Researcher: The target is a pyridoxamine 5'-phosphate oxidase N-terminal domain-containing protein from Actinomycetota. Its sequence is MTDSAPSPSTVGGLLIRRLTGLDEQVCRLLRDRNVCTVCTTAPDGSIHALPVWVDTDGREVVLNSVRGRAWVRNAERTGRITCNVVNLANPYEFVEIRGRVSAPTRDGADEHINEMARKYIGADEYPWMDPQQPRVVLRVTPEKVVHMYPGDPELEGS

The 63-residue minibinder starts as MKSYEEKSLEVLKEFQKIMKNEKDPEKAREAVEALLAKYDFSPPEKLLVVQTMIVFGADNEGN

A model of the two together, with the target as the first chain:
Amino acid sequence: MTDSAPSPSTVGGLLIRRLTGLDEQVCRLLRDRNVCTVCTTAPDGSIHALPVWVDTDGREVVLNSVRGRAWVRNAERTGRITCNVVNLANPYEFVEIRGRVSAPTRDGADEHINEMARKYIGADEYPWMDPQQPRVVLRVTPEKVVHMYPGDPELEGS
Amino acid sequence: MKSYEEKSLEVLKEFQKIMKNEKDPEKAREAVEALLAKYDFSPPEKLLVVQTMIVFGADNEGN
């Protein structure tokens, strides 16, 4: 089955792309120093939303936390998460990623939070490591991706 | 001149001390505002460091 590129549409001069995975443009937003809002469903049915650090391995969204946090418990219970990332350098660009979330894992979690500390605050290691609250990684497999962005006027002259 | 990375690390270390030592939310907010005022962050840098404080606080509060 050949994979065709989706046609963008327009809302007020912004383009909208709908994808089922991460492409290079979306990965750039996840790799840059942008903050991710994670949204999960709480036990009472309400939406819990908070900012977290984020990156990607090119296929999945990669998040780090500790097991006892509310959003981690919600993610474990439901298997679902929505991530929203706004480009801080150009807030007319953002991405929403809806997907399935893995069980939390210890595999590589300490190295990953150190990498996140380097990315976001320039620290060689995460300064607030707590041995009584070991770090965990959660991975989000995208199912629905909405990317909104302004057109590039410099490419119009081509 | 201090880089964003040097400033943000210093700020986040002091933020941790404020959150540990000041339990009154109003006084904690005032202390954080005074802390931020000591640094010359550009507007995008200030947004990033404040969002990082929120991420750090949320990650450490068990919520």

What is the site like?

Modeller: It spans target strands (P51, V52, R135), helical residues (Y120, I121) and loops (R33, V35, W53, R69, L88, Y126, W128), mixing hydrophobic side chains with arginines. All structures and binding outcomes here are computed, not measured.

Researcher: What happens with Q to A at binder position 51, T to N at 52 and D to E at 59?

Modeller: The candidate is level by the score, so the start remains the working design. Neither docks reliably, leaving no contacts to compare.

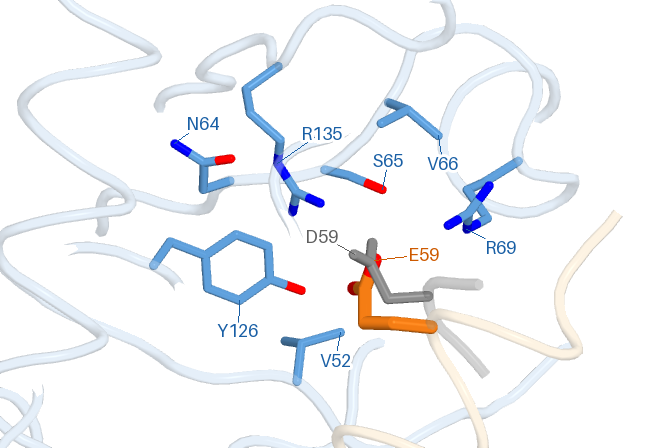
D to E at position 59 near target V52, R69, Y126 and R135, with the old side chain gray, the new orange and target residues blue. The close-ups each come from a single predicted structure, whose polar contacts are dashed; the description keeps to bonds found in a majority of the models.

Researcher: And I to R at position 54?

Modeller: It is a better predicted binder and becomes the working design. The binder now has a credible placement, but R54 only grazes target P51, which does not explain the gain.

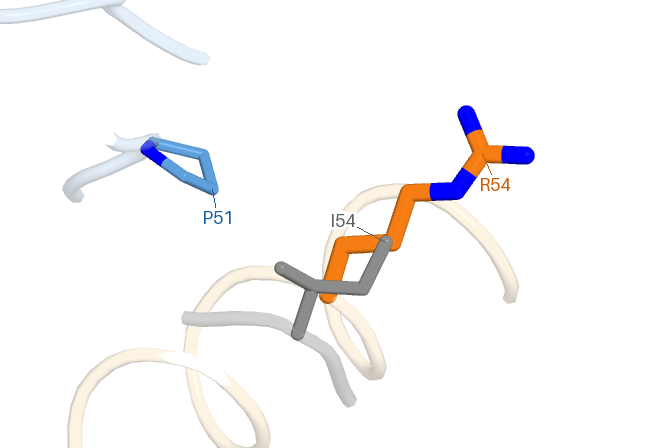
I to R at position 54, with target P51.

Researcher: What about K to L at position 13?

Modeller: That is inferior by the score, so K13 stays. The lysine brushes target P127 and W128, while with leucine the docking becomes uncertain. This peripheral position may prefer a polar tip.

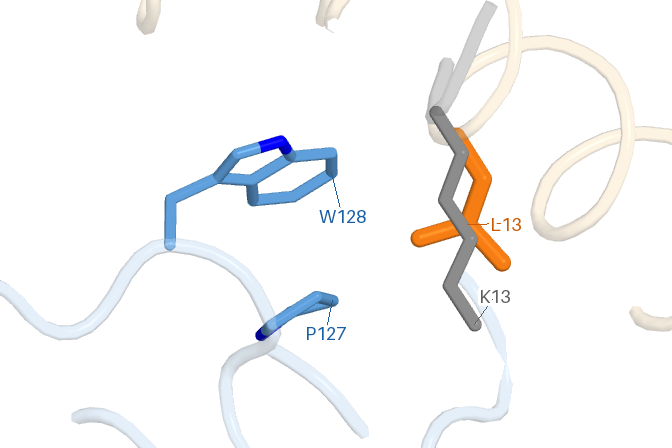
K to L at position 13, with target P127 and W128.

Researcher: Next door, L to A at position 12?

Modeller: A poorer predicted binder results, and L12 stays. From the first helix, leucine rests against target I121 and W128. Alanine is probably too short to cover them, and no dependable placement remains.

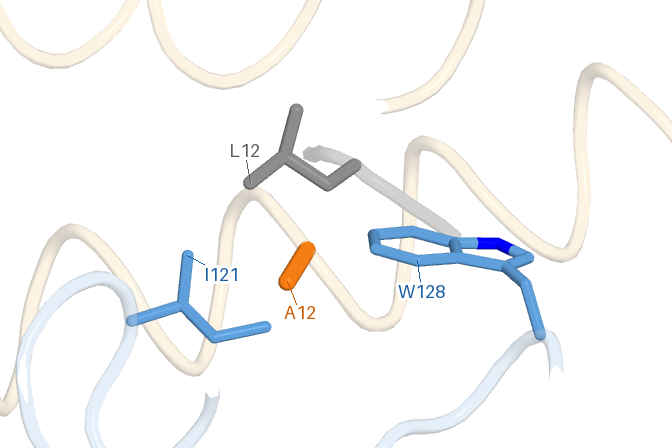
L to A at position 12, with target I121 and W128.

Researcher: How do S to A at position 8 and L to Y at 48 fare?

Modeller: The pair is superior by the score and carries forward. Position 8 gives up a faint contact with target I121, while Y48 lies against target R33 and L88 as leucine does. Binder Q51 gains packing on target L88, and binder T52 a hydrogen bond to target W53. The third helix may sit better, though neither mutation can be credited alone.

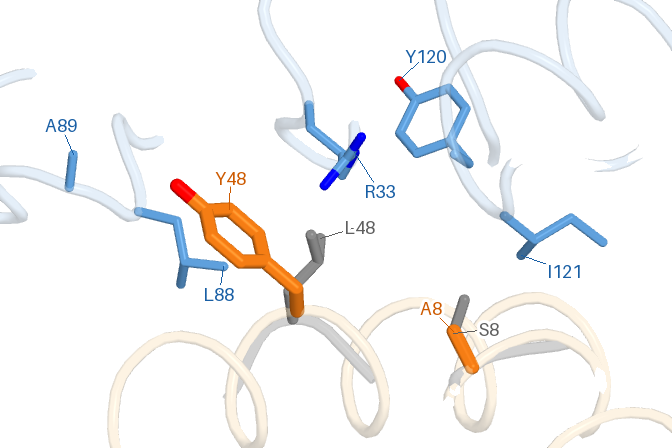
L to Y at position 48 and S to A at 8, with target R33, L88 and I121.

Researcher: On that background, what does L to A at position 12 do?

Modeller: It makes a far poorer predicted binder and is dropped. Leucine's packing on target I121 gives way to uncertain docking, again suggesting a need for hydrophobic bulk.

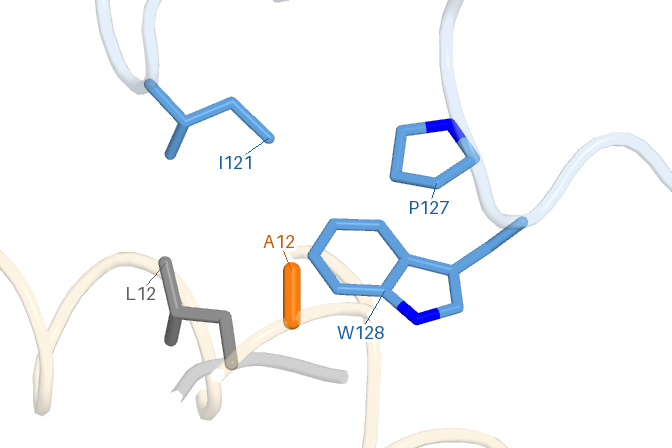
L to A at position 12, with target I121, P127 and W128.

Researcher: Y to R at position 4, with Y to F at 48?

Modeller: Far inferior by the score, so both tyrosines stay. Each leans on target R33, whereas the candidate has no settled placement. The new arginine might repel R33, but the two mutations' effects cannot be separated here.

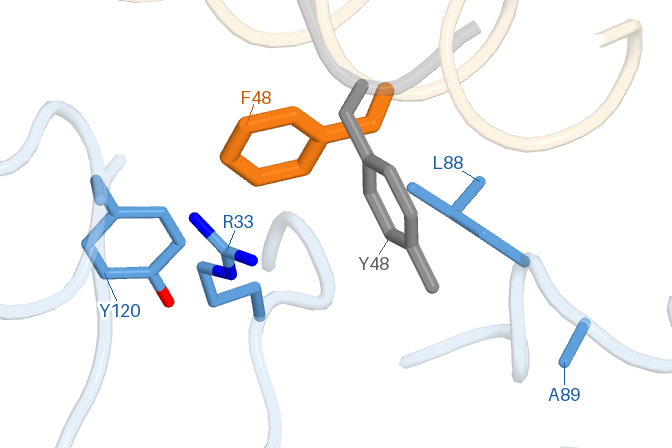
Y to F at position 48, with target R33, L88, A89 and Y120.

Researcher: What comes of V to Y at position 55?

Modeller: The candidate is a far poorer predicted binder and is discarded. Valine nestles among target V35, P51, V52 and W53. Tyrosine probably overfills that space, and the binder no longer docks convincingly.

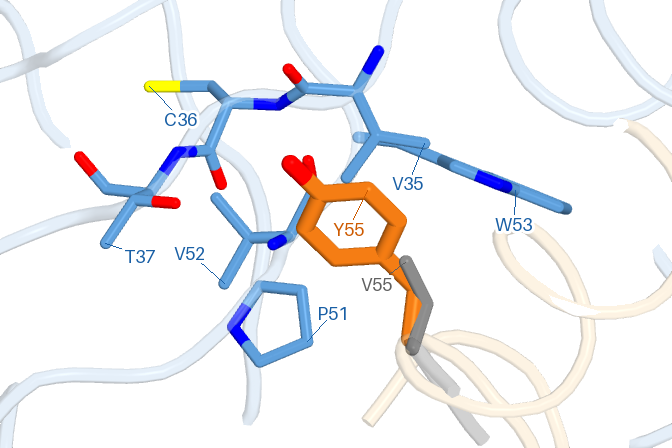
V to Y at position 55, overlaid on the earlier design's pose, with target V35, P51, V52 and W53.

Researcher: Consider T to N at position 52, F to I at 56 and N to Y at 63.

Modeller: Together they give a better predicted binder, the new working design. N52 keeps the hydrogen bond to target W53, adds one to the backbone of target Y120 and contacts target I121, plausibly because an amide offers more bonding groups than a hydroxyl. I56 preserves packing on target W53 and W128. Y63, in the binder's tail, trades hydrogen bonds with target H48, A70 and W71 for packing on target L50.

Binder D59 also gains a hydrogen bond to target Y126 and a salt bridge with target R135, and binder N60 meets target W128, although binder Y4 and A58 lose packing. The credit belongs to the combination.

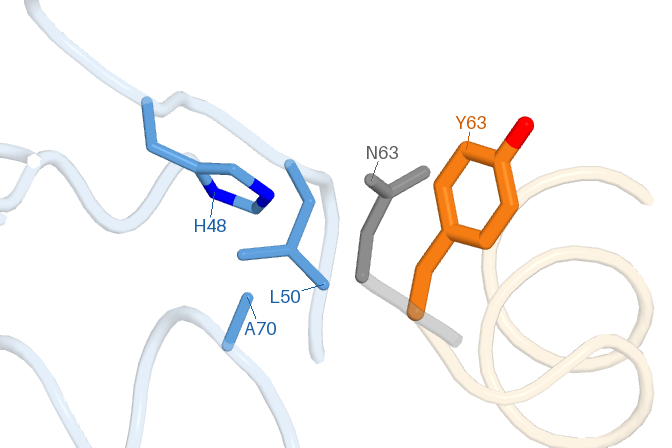
N to Y at position 63, with target H48, L50 and A70.

Researcher: And A to G at position 58?

Modeller: It is inferior by the score, so alanine remains. A light touch on target R69 disappears, as do binder N52's bond to target Y120 and some packing by binder E5 and N60. Glycine may loosen the helix.

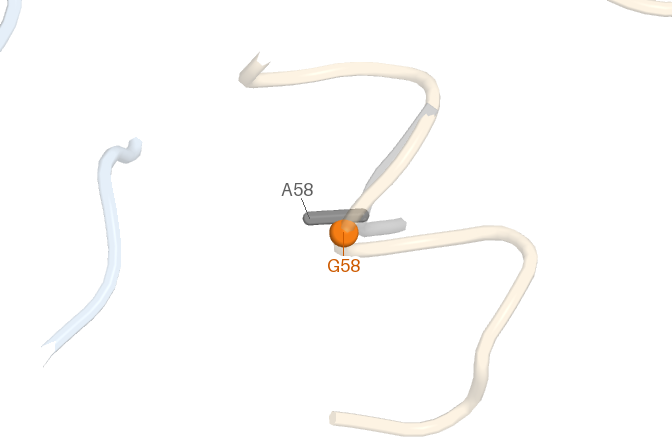
A to G at position 58, with no target residue close enough to draw.

Researcher: What does E to D at position 5 do?

Modeller: It yields a better predicted binder and is kept. Both acids form a salt bridge with target R33 and contact target G122, but aspartate no longer packs against R33. The shorter side chain perhaps holds the charge pair while sacrificing less flexibility.

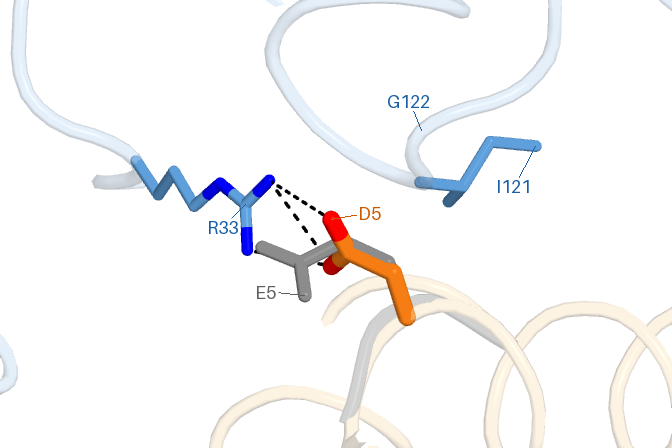
E to D at position 5, with target R33, I121 and G122.

Researcher: How about Y to F at position 48 alone?

Modeller: That candidate is far inferior by the score, so Y48 stays. Phenylalanine keeps target L88 but loses target R33, and binder N60 leaves target W128, though binder L9 gains target I121. Only a hydroxyl is removed, so it probably helps seat the ring beside the arginine.

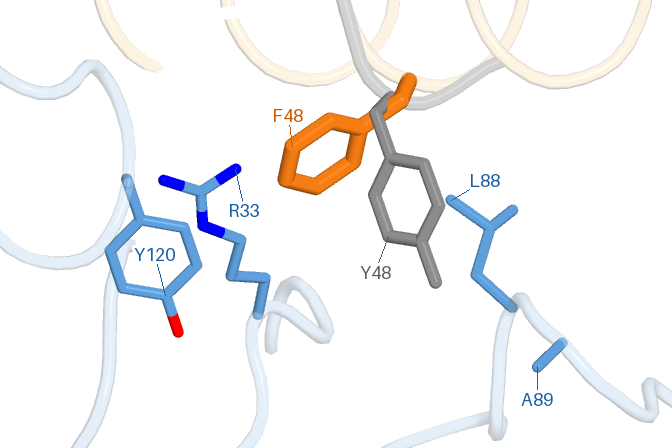
Y to F at position 48, with target R33, L88, A89 and Y120.

Researcher: L to V at position 9, N to T at 60 and G to A at 62?

Modeller: The trio makes a poorer predicted binder and is set aside. All three positions keep their contacts, V9 adds target I121, and binder Y48 gains hydrogen bonds to target R33 and Y120. However, binder N52 loses its bond to target Y120, and binder D59 its salt bridge with target R69. Those losses may outweigh the gains.

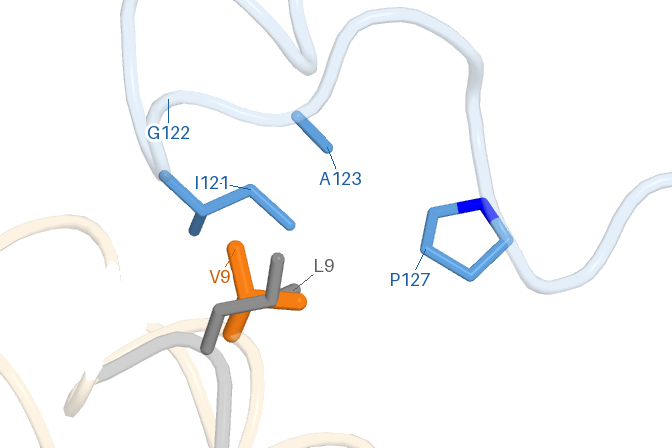
L to V at position 9, with target I121, G122, A123 and P127.

Researcher: What about Q to I at position 51?

Modeller: By the score it is far inferior, and glutamine stays. Either residue contacts target V35 and L88, but with isoleucine the same N52 and D59 links break, and binder L47 leaves target L88. The branched side chain may shift how the helix sits.

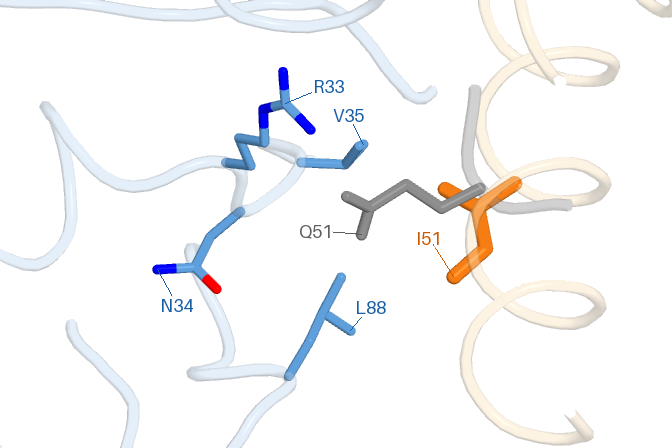
Q to I at position 51, with target R33, N34, V35 and L88.

Researcher: And Q to M at position 16?

Modeller: It is a comparable predicted binder, so the working design stands. Both side chains lie against target W128, and a new hydrogen bond from binder N60 to target Y126 brings no evident benefit.

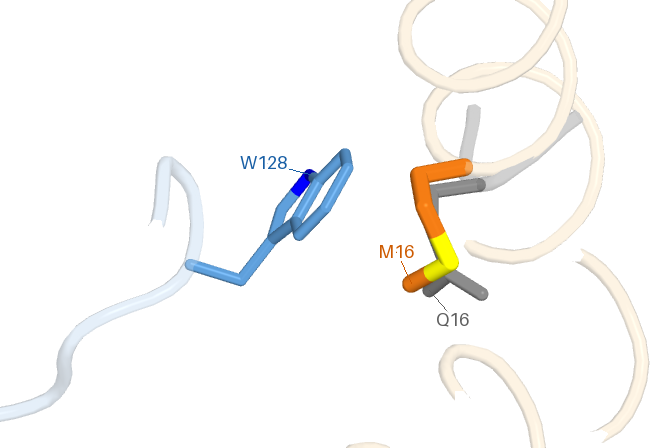
Q to M at position 16, with target W128.

Researcher: How does I to L at position 56 fare?

Modeller: Leucine is inferior by the score and is not adopted. It still meets target W53 and W128, and binder L9 gains target I121, but binder D59 loses its bond to target Y126 and binder N60 its packing on target W128. Side-chain shape here seems to position the neighbours.

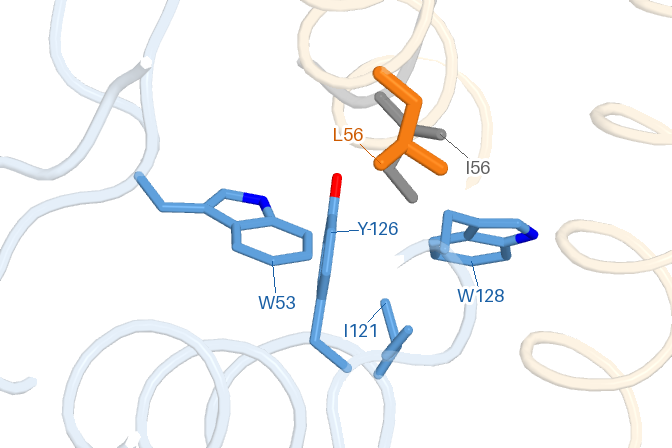
I to L at position 56, with target W53, I121, Y126 and W128.

Researcher: Y to Q at position 4?

Modeller: This is a far poorer predicted binder, so Y4 stays. Tyrosine only skims target R33, and glutamine makes no lasting contact. Binder Y48 replaces binder N52 in bonding to target Y120, while binder Q51 and N52 lose packing on target V35 and I121, respectively. The ring may support the interface indirectly.

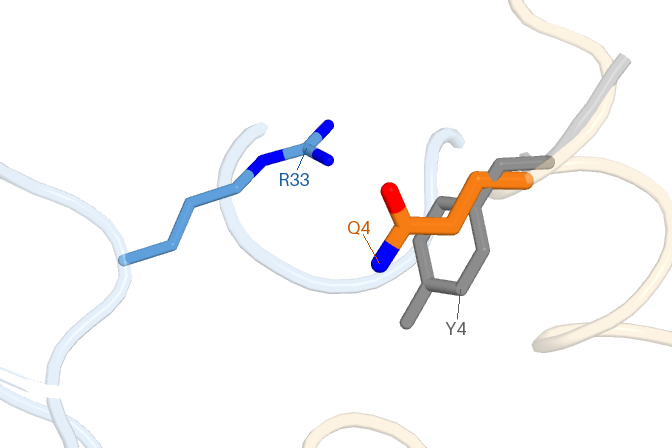
Y to Q at position 4, with target R33.

Researcher: Which design is best overall?

Modeller: The working design, a far better predicted binder than the start, with a confidently modelled interface. It carries D5, A8, Y48, N52, R54, I56 and Y63: MKSYDEKALEVLKEFQKIMKNEKDPEKAREAVEALLAKYDFSPPEKLYVVQNMRVIGADNEGY

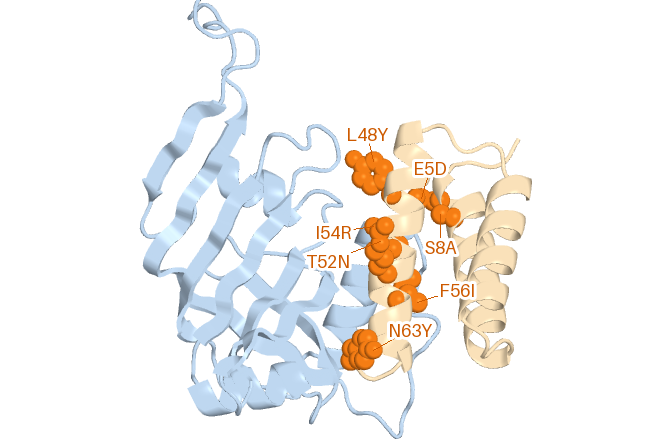
The final complex, with the target pale blue, the binder pale orange and side chains that differ from the start as orange spheres.

Researcher: What does this target want from a binder?

Modeller: The predictions favor a closely fitted hydrophobic centre: compact V55 against target V35 and P51 through W53, I56 against target W53 and W128, and L12 against target I121 and W128. Around it they favor Y48 and Q51 on target L88, the N52 amide bridging target W53 and Y120, and acids facing arginines, with D5 at target R33 and D59 at target R69 and R135. Binder Y4, K13 and R54 are worth keeping despite limited contact.

They disfavor a bulky ring at binder position 55, alanine at 12, glycine at 58, isoleucine at 51, leucine at 56 and loss of the hydroxyl at 48. Even a mutation that keeps its own contacts can cost polar links further along the helix.